Side-chain requirements of a minibinder against a bacterial dehydratase

The binder covers a surface of bacterial 3-hydroxyacyl-[acyl-carrier-protein] dehydratase formed by an exposed strand edge, a neighbouring helix and the surrounding loops.

Target sequence: MKLSFEDIKKIIPQRFPFIMIDKIIDIEPGKSATAIKNISGNDIFFLGHFPDKAVMPGAAIIEAMAQASIVLFATAKGDGNGKPQIYLFGSVKARFHHPVFPGDQLIIKVENVKSLPNGAYVSGEAFVDEKKVSEAELVFSVQNE

Starting binder, 78 residues: GEPRWSRREVLRVLDFVDDLMREAHGIDPYELEMTPDDDNLARAVARVEGEPFLVIVYDPETGEFRVEFPDGRVEIVR

Computed backbone of the complex, before any changes:
């Protein structure tokens, strides 16, 4: 199953310049999703990062994984109630193996490792040219207030 | 209750750590683990090859970072 950029905007509230995924190229509902982010020299997160050499911040990669995870959670729930849930982090463990540069295509793979009553435990990986550039373990919780 | 941070708070810590690791110290690759500390503040540990390099505690109420460097020096940054 694939989702266009316009399909993603129906699921997550983030917009320019904070939306961090361009499309979903594969999704197994409740289990896993694969997203694409094309990295442009015009991406806002390069502002000040860094004057000598543009490097995609680790924070942007983690947010891309978070947005892909939220899309995954939404497809597992079916139609939903039309109101997006707010996801918080309980913990983040990440490894940044290689820098990501303008011109790269970031392939983001997220897997729902364990569903929790008010959250989820997600494993994420990011690739450029089939090389793993980052990986993370993310604990999400849903704000119920 | 359980420690919970908005994504904005987590991203602020990640940006700060990334700036210190890559720009200030020229370190790539590195590992990062972010969990609550005893006071439910955001505690981040940046590691190089499994060894702690920086310990950072972020207080979202004050916007301050407490940074412990490898030599044991502690600095407060805002």
């Amino acid at each position: 199953m694939k989702l266009s950029f316009e399909d993603i905007k129906k699921i997550i509230p983030q917009r320019f310049p904070f939306i961090m995924i361009d499309k979903i190229i594969d999704i197994e509902p409740g289990k896993s999703a694969t997203a694409i982010k094309n990295i442009s020299g015009n991406d806002i997160f390069f502002l000040g990062h860094f004057p000598d050499k543009a490097v995609m911040p680790g924070a942007a990669i983690i947010e891309a994984m978070a947005q892909a995870s939220i899309v995954l959670f939404a497809t597992a729930k079916g139609d939903g109630n039309g109101k997006p849930q707010i996801y918080l982090f309980g913990s983040v463990k990440a490894r940044f193996h290689h820098p990501v540069f303008p011109g790269d295509q970031l392939i983001i793979k997220v897997e729902n490792v364990k569903s929790l009553p008010n959250g989820a435990y997600v494993s994420g990986e990011a690739f450029v040219d089939e090389k793993k550039v980052s990986e993370a373990e993310l604990v999400f919780s849903v704000q119920n207030e | 209750g359980e420690p919970r941070w908005s994504r904005r708070e987590v991203l602020r810590v990640l940006d700060f750590v990334d700036d210190l690791m890559r720009e200030a110290h020229g370190i790539d690759p590195y590992e990062l683990e972010m969990t609550p500390d005893d006071d439910n503040l955001a505690r981040a540990v940046a590691r190089v090859e499994g060894e702690p390099f920086l310990v950072i505690v972020y207080d979202p109420e004050t916007g301050e970072f407490r940074v412990e460097f490898p030599d044991g020096r502690v600095e407060i940054v805002r």

The binder's first strand pairs with target Val92, Ala94 and Phe96, while its first helix lies against target Ala59, Ile62 and Glu63 and reaches His49 and Phe50. All structures and binding effects here are model predictions, from which experiments might differ.

(1) D28F replaces a binder loop aspartate that only grazes target Phe96, His97, His98 and Pro99. After this replacement, the binder is predicted to gain affinity over the starting design. Phe28 rests against all four residues, probably burying surface that a small, charged side chain cannot. This variant becomes the running best.

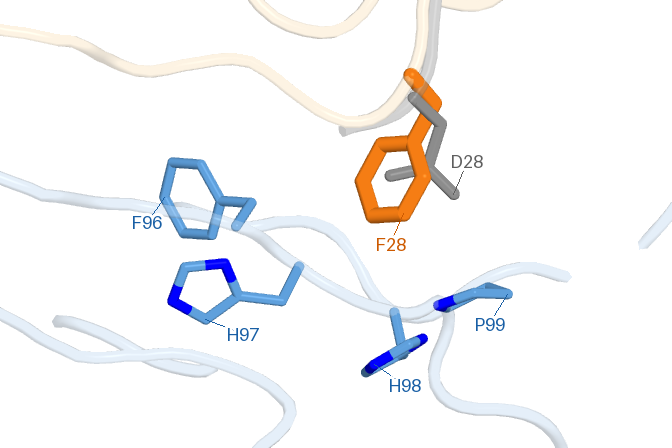
D28F beside target Phe96, His97, His98 and Pro99, with the old side chain gray, the new one orange and target residues blue. The close-ups each come from a single predicted structure, whose polar contacts are dashed; some don't hold up in repeat predictions, and the text doesn't count them.

(2) R4F/M34L replaces a loop arginine lying against target Leu88 and Ser141, and a strand methionine whose backbone pairs with target Val92. The computed verdict is an improved binder, and both replacements are kept. Phe4 additionally reaches target Phe89 and Gly90, Leu34 preserves the pairing, and binder Arg7 gains a hydrogen bond to the backbone of target Tyr87. Broader nonpolar contact may help, though neither replacement is tested alone.

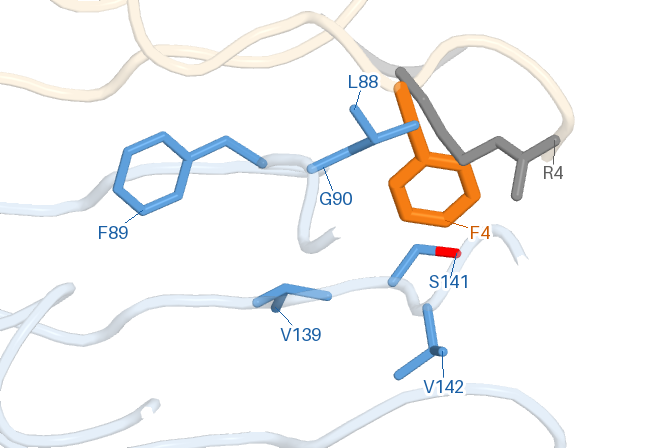
R4F beside target Leu88, Phe89, Gly90 and Ser141.

(3) S6A/F28Y/E31Q alters a loop serine that brushes target Leu88, the ring covering target Phe96 to Pro99, and a strand glutamate against target Arg95. Benchmarked against the running best, the variant ranks far lower for predicted binding. The replaced positions keep their partners, but binder Arg7 loses its bond to target Tyr87, and binder Arg22 trades target Val55 for a salt bridge with Asp52. The added hydroxyl or the lost charge near Arg95 could be costly.

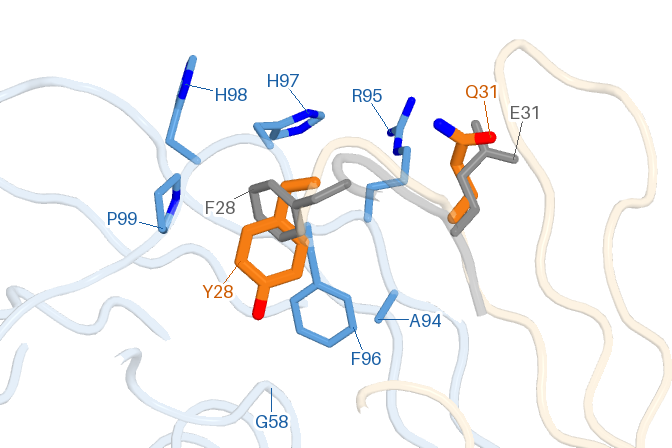
F28Y/E31Q beside target Arg95 to Pro99.

(4) L11P/E23D/L32I changes a helix leucine against target Ala59 and Glu63, a helix glutamate against target Phe50, and a strand leucine paired with target Ala94. When it is modelled, the complex is strongly destabilized. Asp23 and Ile32 retain their partners, but Pro11 only skims Ala59. Proline plausibly both removes packing and distorts the helix.

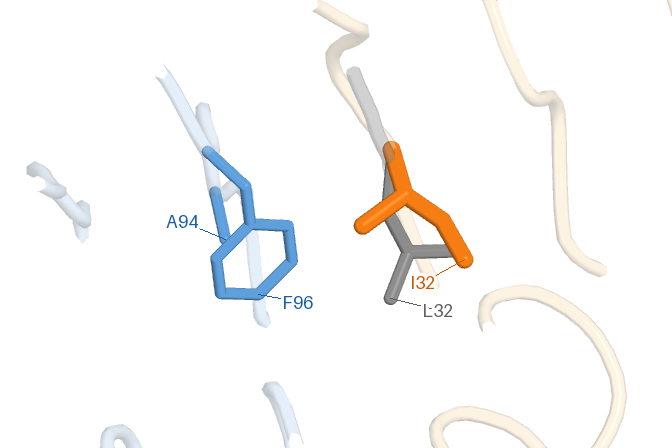
L32I beside target Ala94 and Phe96.

(5) E2M/E33D replaces a loop glutamate with no lasting target contact and a strand glutamate that grazes target Val92 and Lys93. The variant's computed affinity improves over the running best, and both replacements are carried forward. Contacts are essentially unchanged and do not explain the gain.

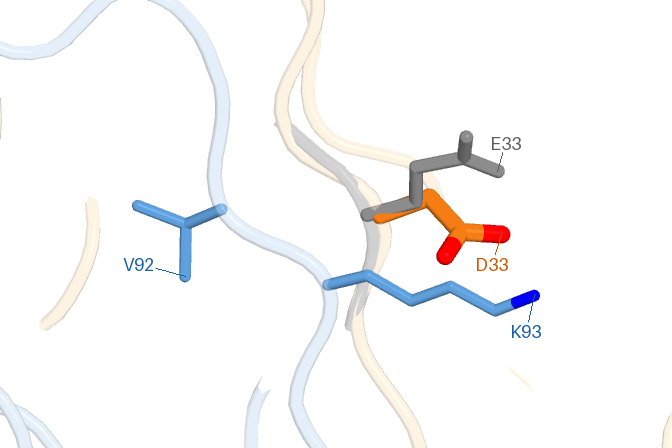
E33D beside target Val92 and Lys93.

(6) M2L/F28W/P36E alters the unengaged binder Met2, the ring over target Phe96 to Pro99, and a strand proline that brushes target Gly90. Predicted binding is sharply down against the running best. Trp28 covers the same residues, Glu36 has no steady partner, and binder Glu31 gains a salt bridge with target Arg95. Tryptophan may be too bulky here, but the contacts give no clear cause.

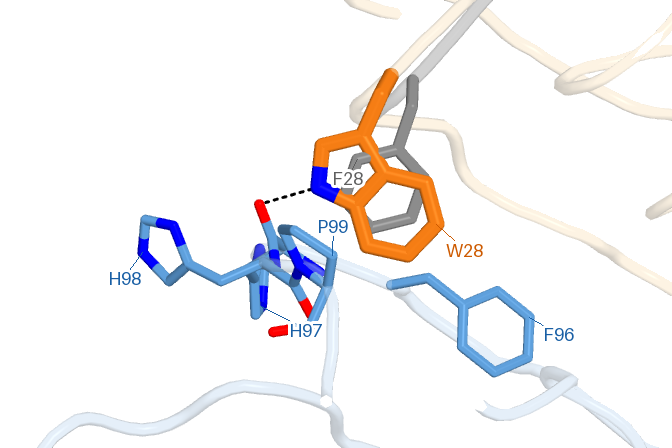
F28W beside target Phe96 to Pro99.

(7) P3A/W5M/L14I changes a loop proline skimming target Phe89 and Gly90, a loop tryptophan that pairs with Phe89 and rests on Gly90, and a helix leucine against target Ala59 and Ile62. After these replacements, the binder is expected to show a gain in affinity over the running best, and all three are kept. Met5 retains the pairing and leans on Phe89, while Ile14 adds target Gly58. Binder Arg7 gains hydrogen bonds to the target backbone at Ile86 and Tyr87, as binder Asp18 does at Gly58, suggesting that the helix seats more closely.

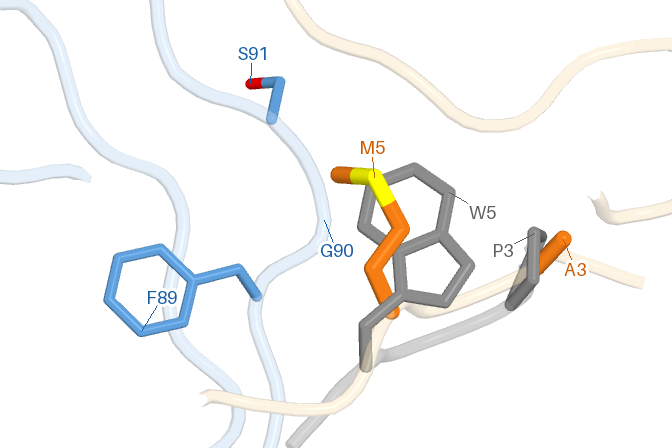
P3A/W5M beside target Phe89, Gly90 and Ser91.

(8) P36A removes the strand proline that lightly touches target Gly90. The predicted verdict is an impaired binder. Ala36 makes the same slight contact, but binder Leu32 loses its packing against target Phe96. Proline's rigidity may help to position the strand.

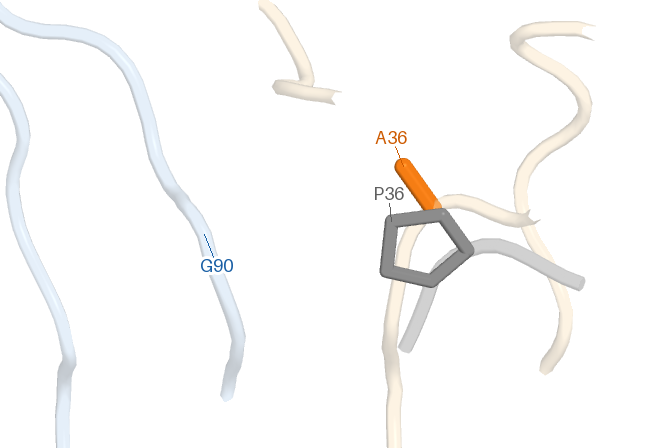
P36A beside target Gly90.

(9) D15N/D19R/P29D replaces two helix aspartates that brush target His49 and its surroundings, and a loop proline against target His97. Compared with the running best, the variant ranks about equally for predicted binding and is not adopted. Arg19 and binder Arg22 hydrogen-bond to the backbones of target Gly48 and Met56 respectively, while binder Phe28 loses most of its packing. These effects may cancel.

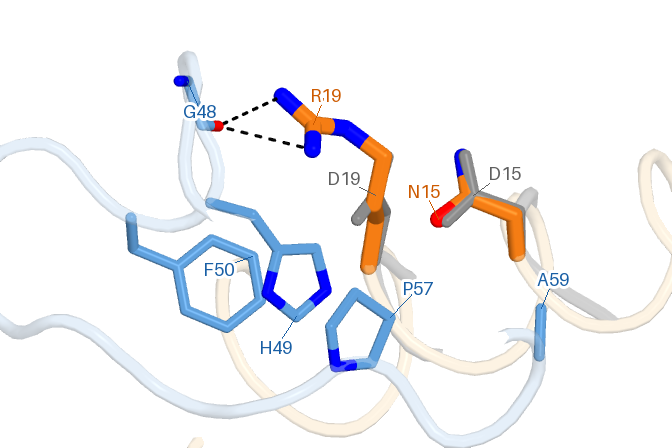
D15N/D19R beside target Gly48, His49, Phe50, Pro57 and Ala59.

(10) R7L/F28D replaces the helix arginine that forms a salt bridge with target Glu63 and bonds to the Ile86 backbone, along with the ring covering target Phe96 to Pro99. The modelled complex is greatly destabilized. Leu7 keeps contact with target Tyr87 and Phe89 but makes neither of those polar interactions, and Asp28 scarcely reaches its patch. Both losses probably contribute.

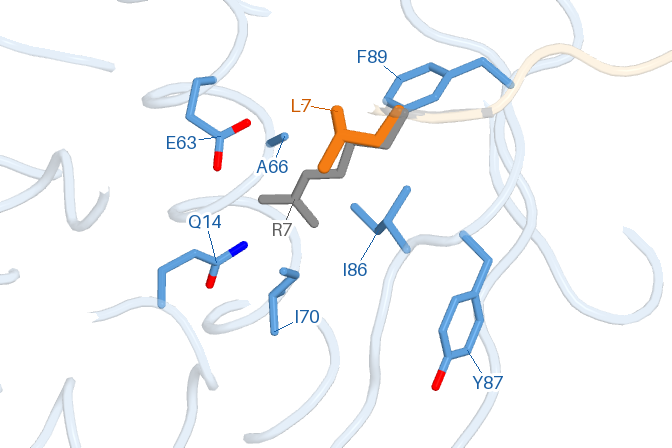
R7L beside target Glu63, Ile86, Tyr87 and Phe89.

(11) M5I/L11N/E31D changes the loop methionine on target Phe89, the helix leucine on target Ala59 and Glu63, and the strand glutamate on target Arg95. Computed affinity declines steeply relative to the running best. Ile5 keeps only its backbone bond, Asn11 exchanges packing for a hydrogen bond to Glu63, and Asp31 still meets Arg95. The new bond seems poor compensation for the lost nonpolar contact.

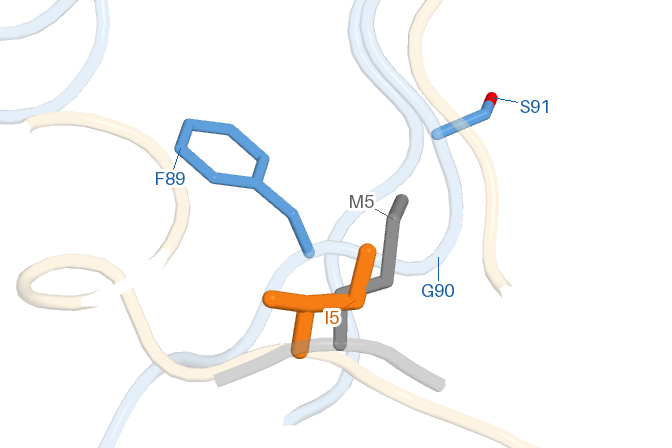
M5I beside target Phe89, Gly90 and Ser91.

(12) E23P/L34V alters the helix glutamate against target Phe50 and the strand leucine that pairs with, and now also rests on, target Val92. Predicted binding is down against the running best. Val34 keeps both interactions, but Pro23 leaves the target and binder Asp18 loses its hydrogen bond to target His49. Proline may disturb this end of the helix.

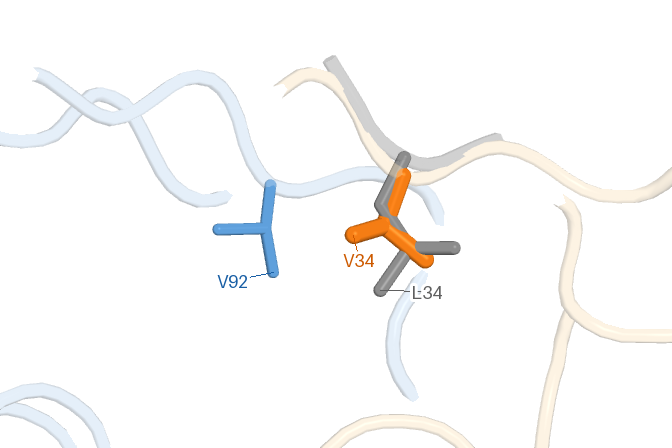
L34V beside target Val92.

(13) R22K/L34F/T35D replaces a helix arginine against target Phe50 and Val55, the leucine on target Val92, and a strand threonine on target Ser91. After these replacements, a large loss in affinity is predicted relative to the running best. Phe34 still engages Val92, but Lys22 keeps only Phe50, Asp35 disengages, and binder Met5 leaves target Phe89. Lost packing or crowding by the larger ring could be responsible.

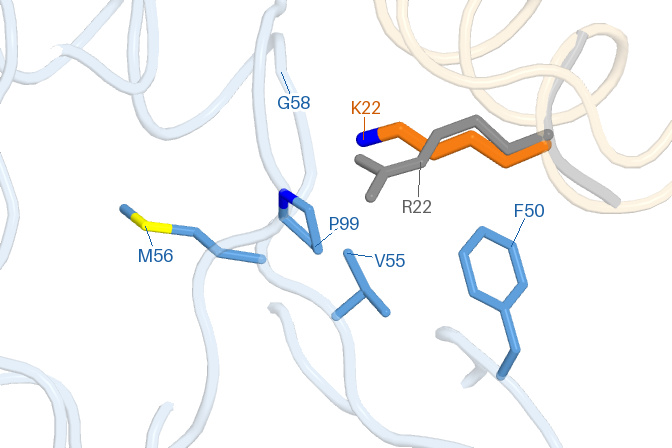
R22K beside target Phe50 and Val55.

(14) L34E changes only the strand leucine lying on target Val92. The computed verdict is a severely impaired binder. Glu34 keeps the backbone pairing but loses side-chain packing, and binder Met5 and Arg7 lose contacts as well. A carboxylate is probably ill suited to this nonpolar spot.

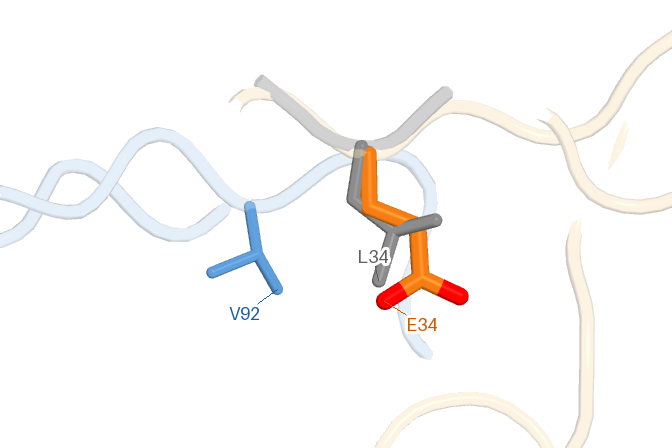
L34E beside target Val92.

(15) D19F/E31V replaces a helix aspartate grazing target His49 and Phe50, and the strand glutamate against target Arg95. Set against the running best, the variant ranks far lower for predicted binding. Phe19 only skims Phe50, Val31 still meets Arg95, and binder Arg7 loses its bonds to the target backbone. Since glutamine and aspartate at position 31 also accompany large losses, both length and charge may matter there.

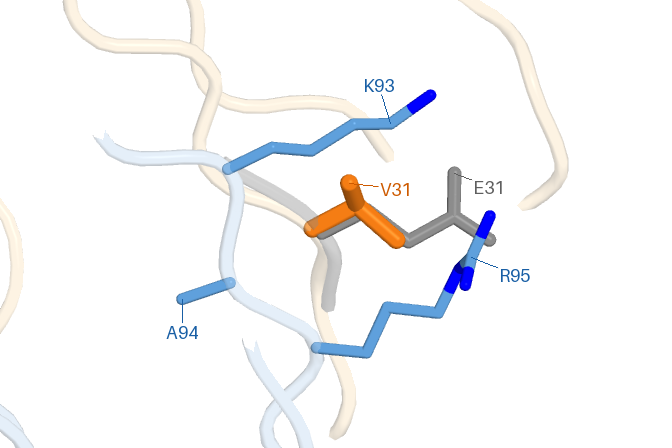
E31V beside target Lys93, Ala94 and Arg95.

(16) S6A/L11F/L32R changes the serine brushing target Tyr87 and Leu88, the helix leucine on target Ala59 and Glu63, and the strand leucine that pairs with target Ala94 and rests on Phe96. When it is modelled, the complex is strongly destabilized. The binder cannot be placed reliably, so its new contacts are unknown. Extra bulk and charge at two packed positions are plausible causes.

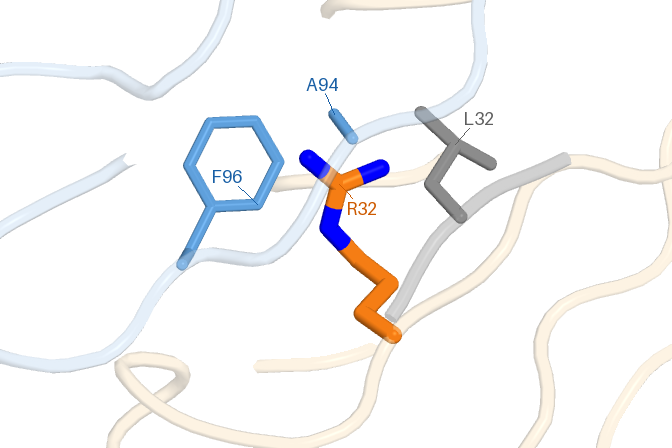
L32R beside target Ala94 and Phe96, with the variant laid onto the earlier design's pose.

The overall best is variant 7, which carries E2M/P3A/R4F/W5M/L14I/D28F/E33D/M34L. It is predicted to bind far better than the starting design, with a confidently modelled interface.

Final sequence: GMAFMSRREVLRVIDFVDDLMREAHGIFPYELDLTPDDDNLARAVARVEGEPFLVIVYDPETGEFRVEFPDGRVEIVR

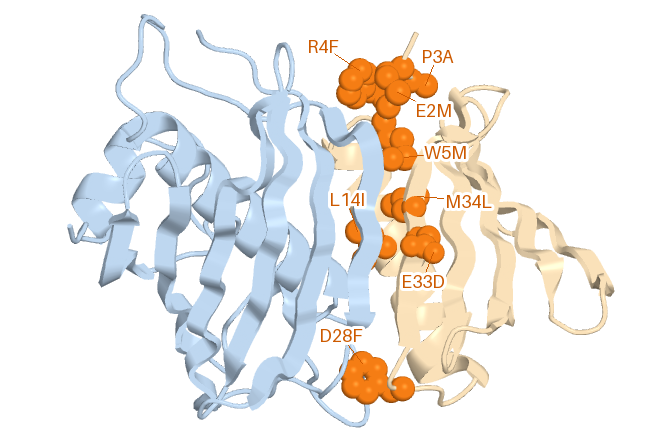
The final complex, with the target pale blue, the binder pale orange and side chains that differ from the start as orange spheres.

The predictions favor a binder whose backbone at positions 5, 30, 32 and 34 pairs with the target's strand edge, supported by fitted nonpolar side chains. Single replacements support phenylalanine at 28 over target Phe96 to Pro99, leucine at 34 against target Val92, and proline at 36. Evidence from combined replacements points to Phe4 and Met5 around target Phe89, and to Leu11 and Ile14 on the target helix. It also favors keeping Arg7 at target Glu63, Arg22 at target Phe50 and Val55, and Glu31 beside target Arg95. The predictions disfavor negative charge at 28 or 34 and, less certainly, larger rings at 28, proline within the first helix, and polar or bulky replacements for the packed leucines.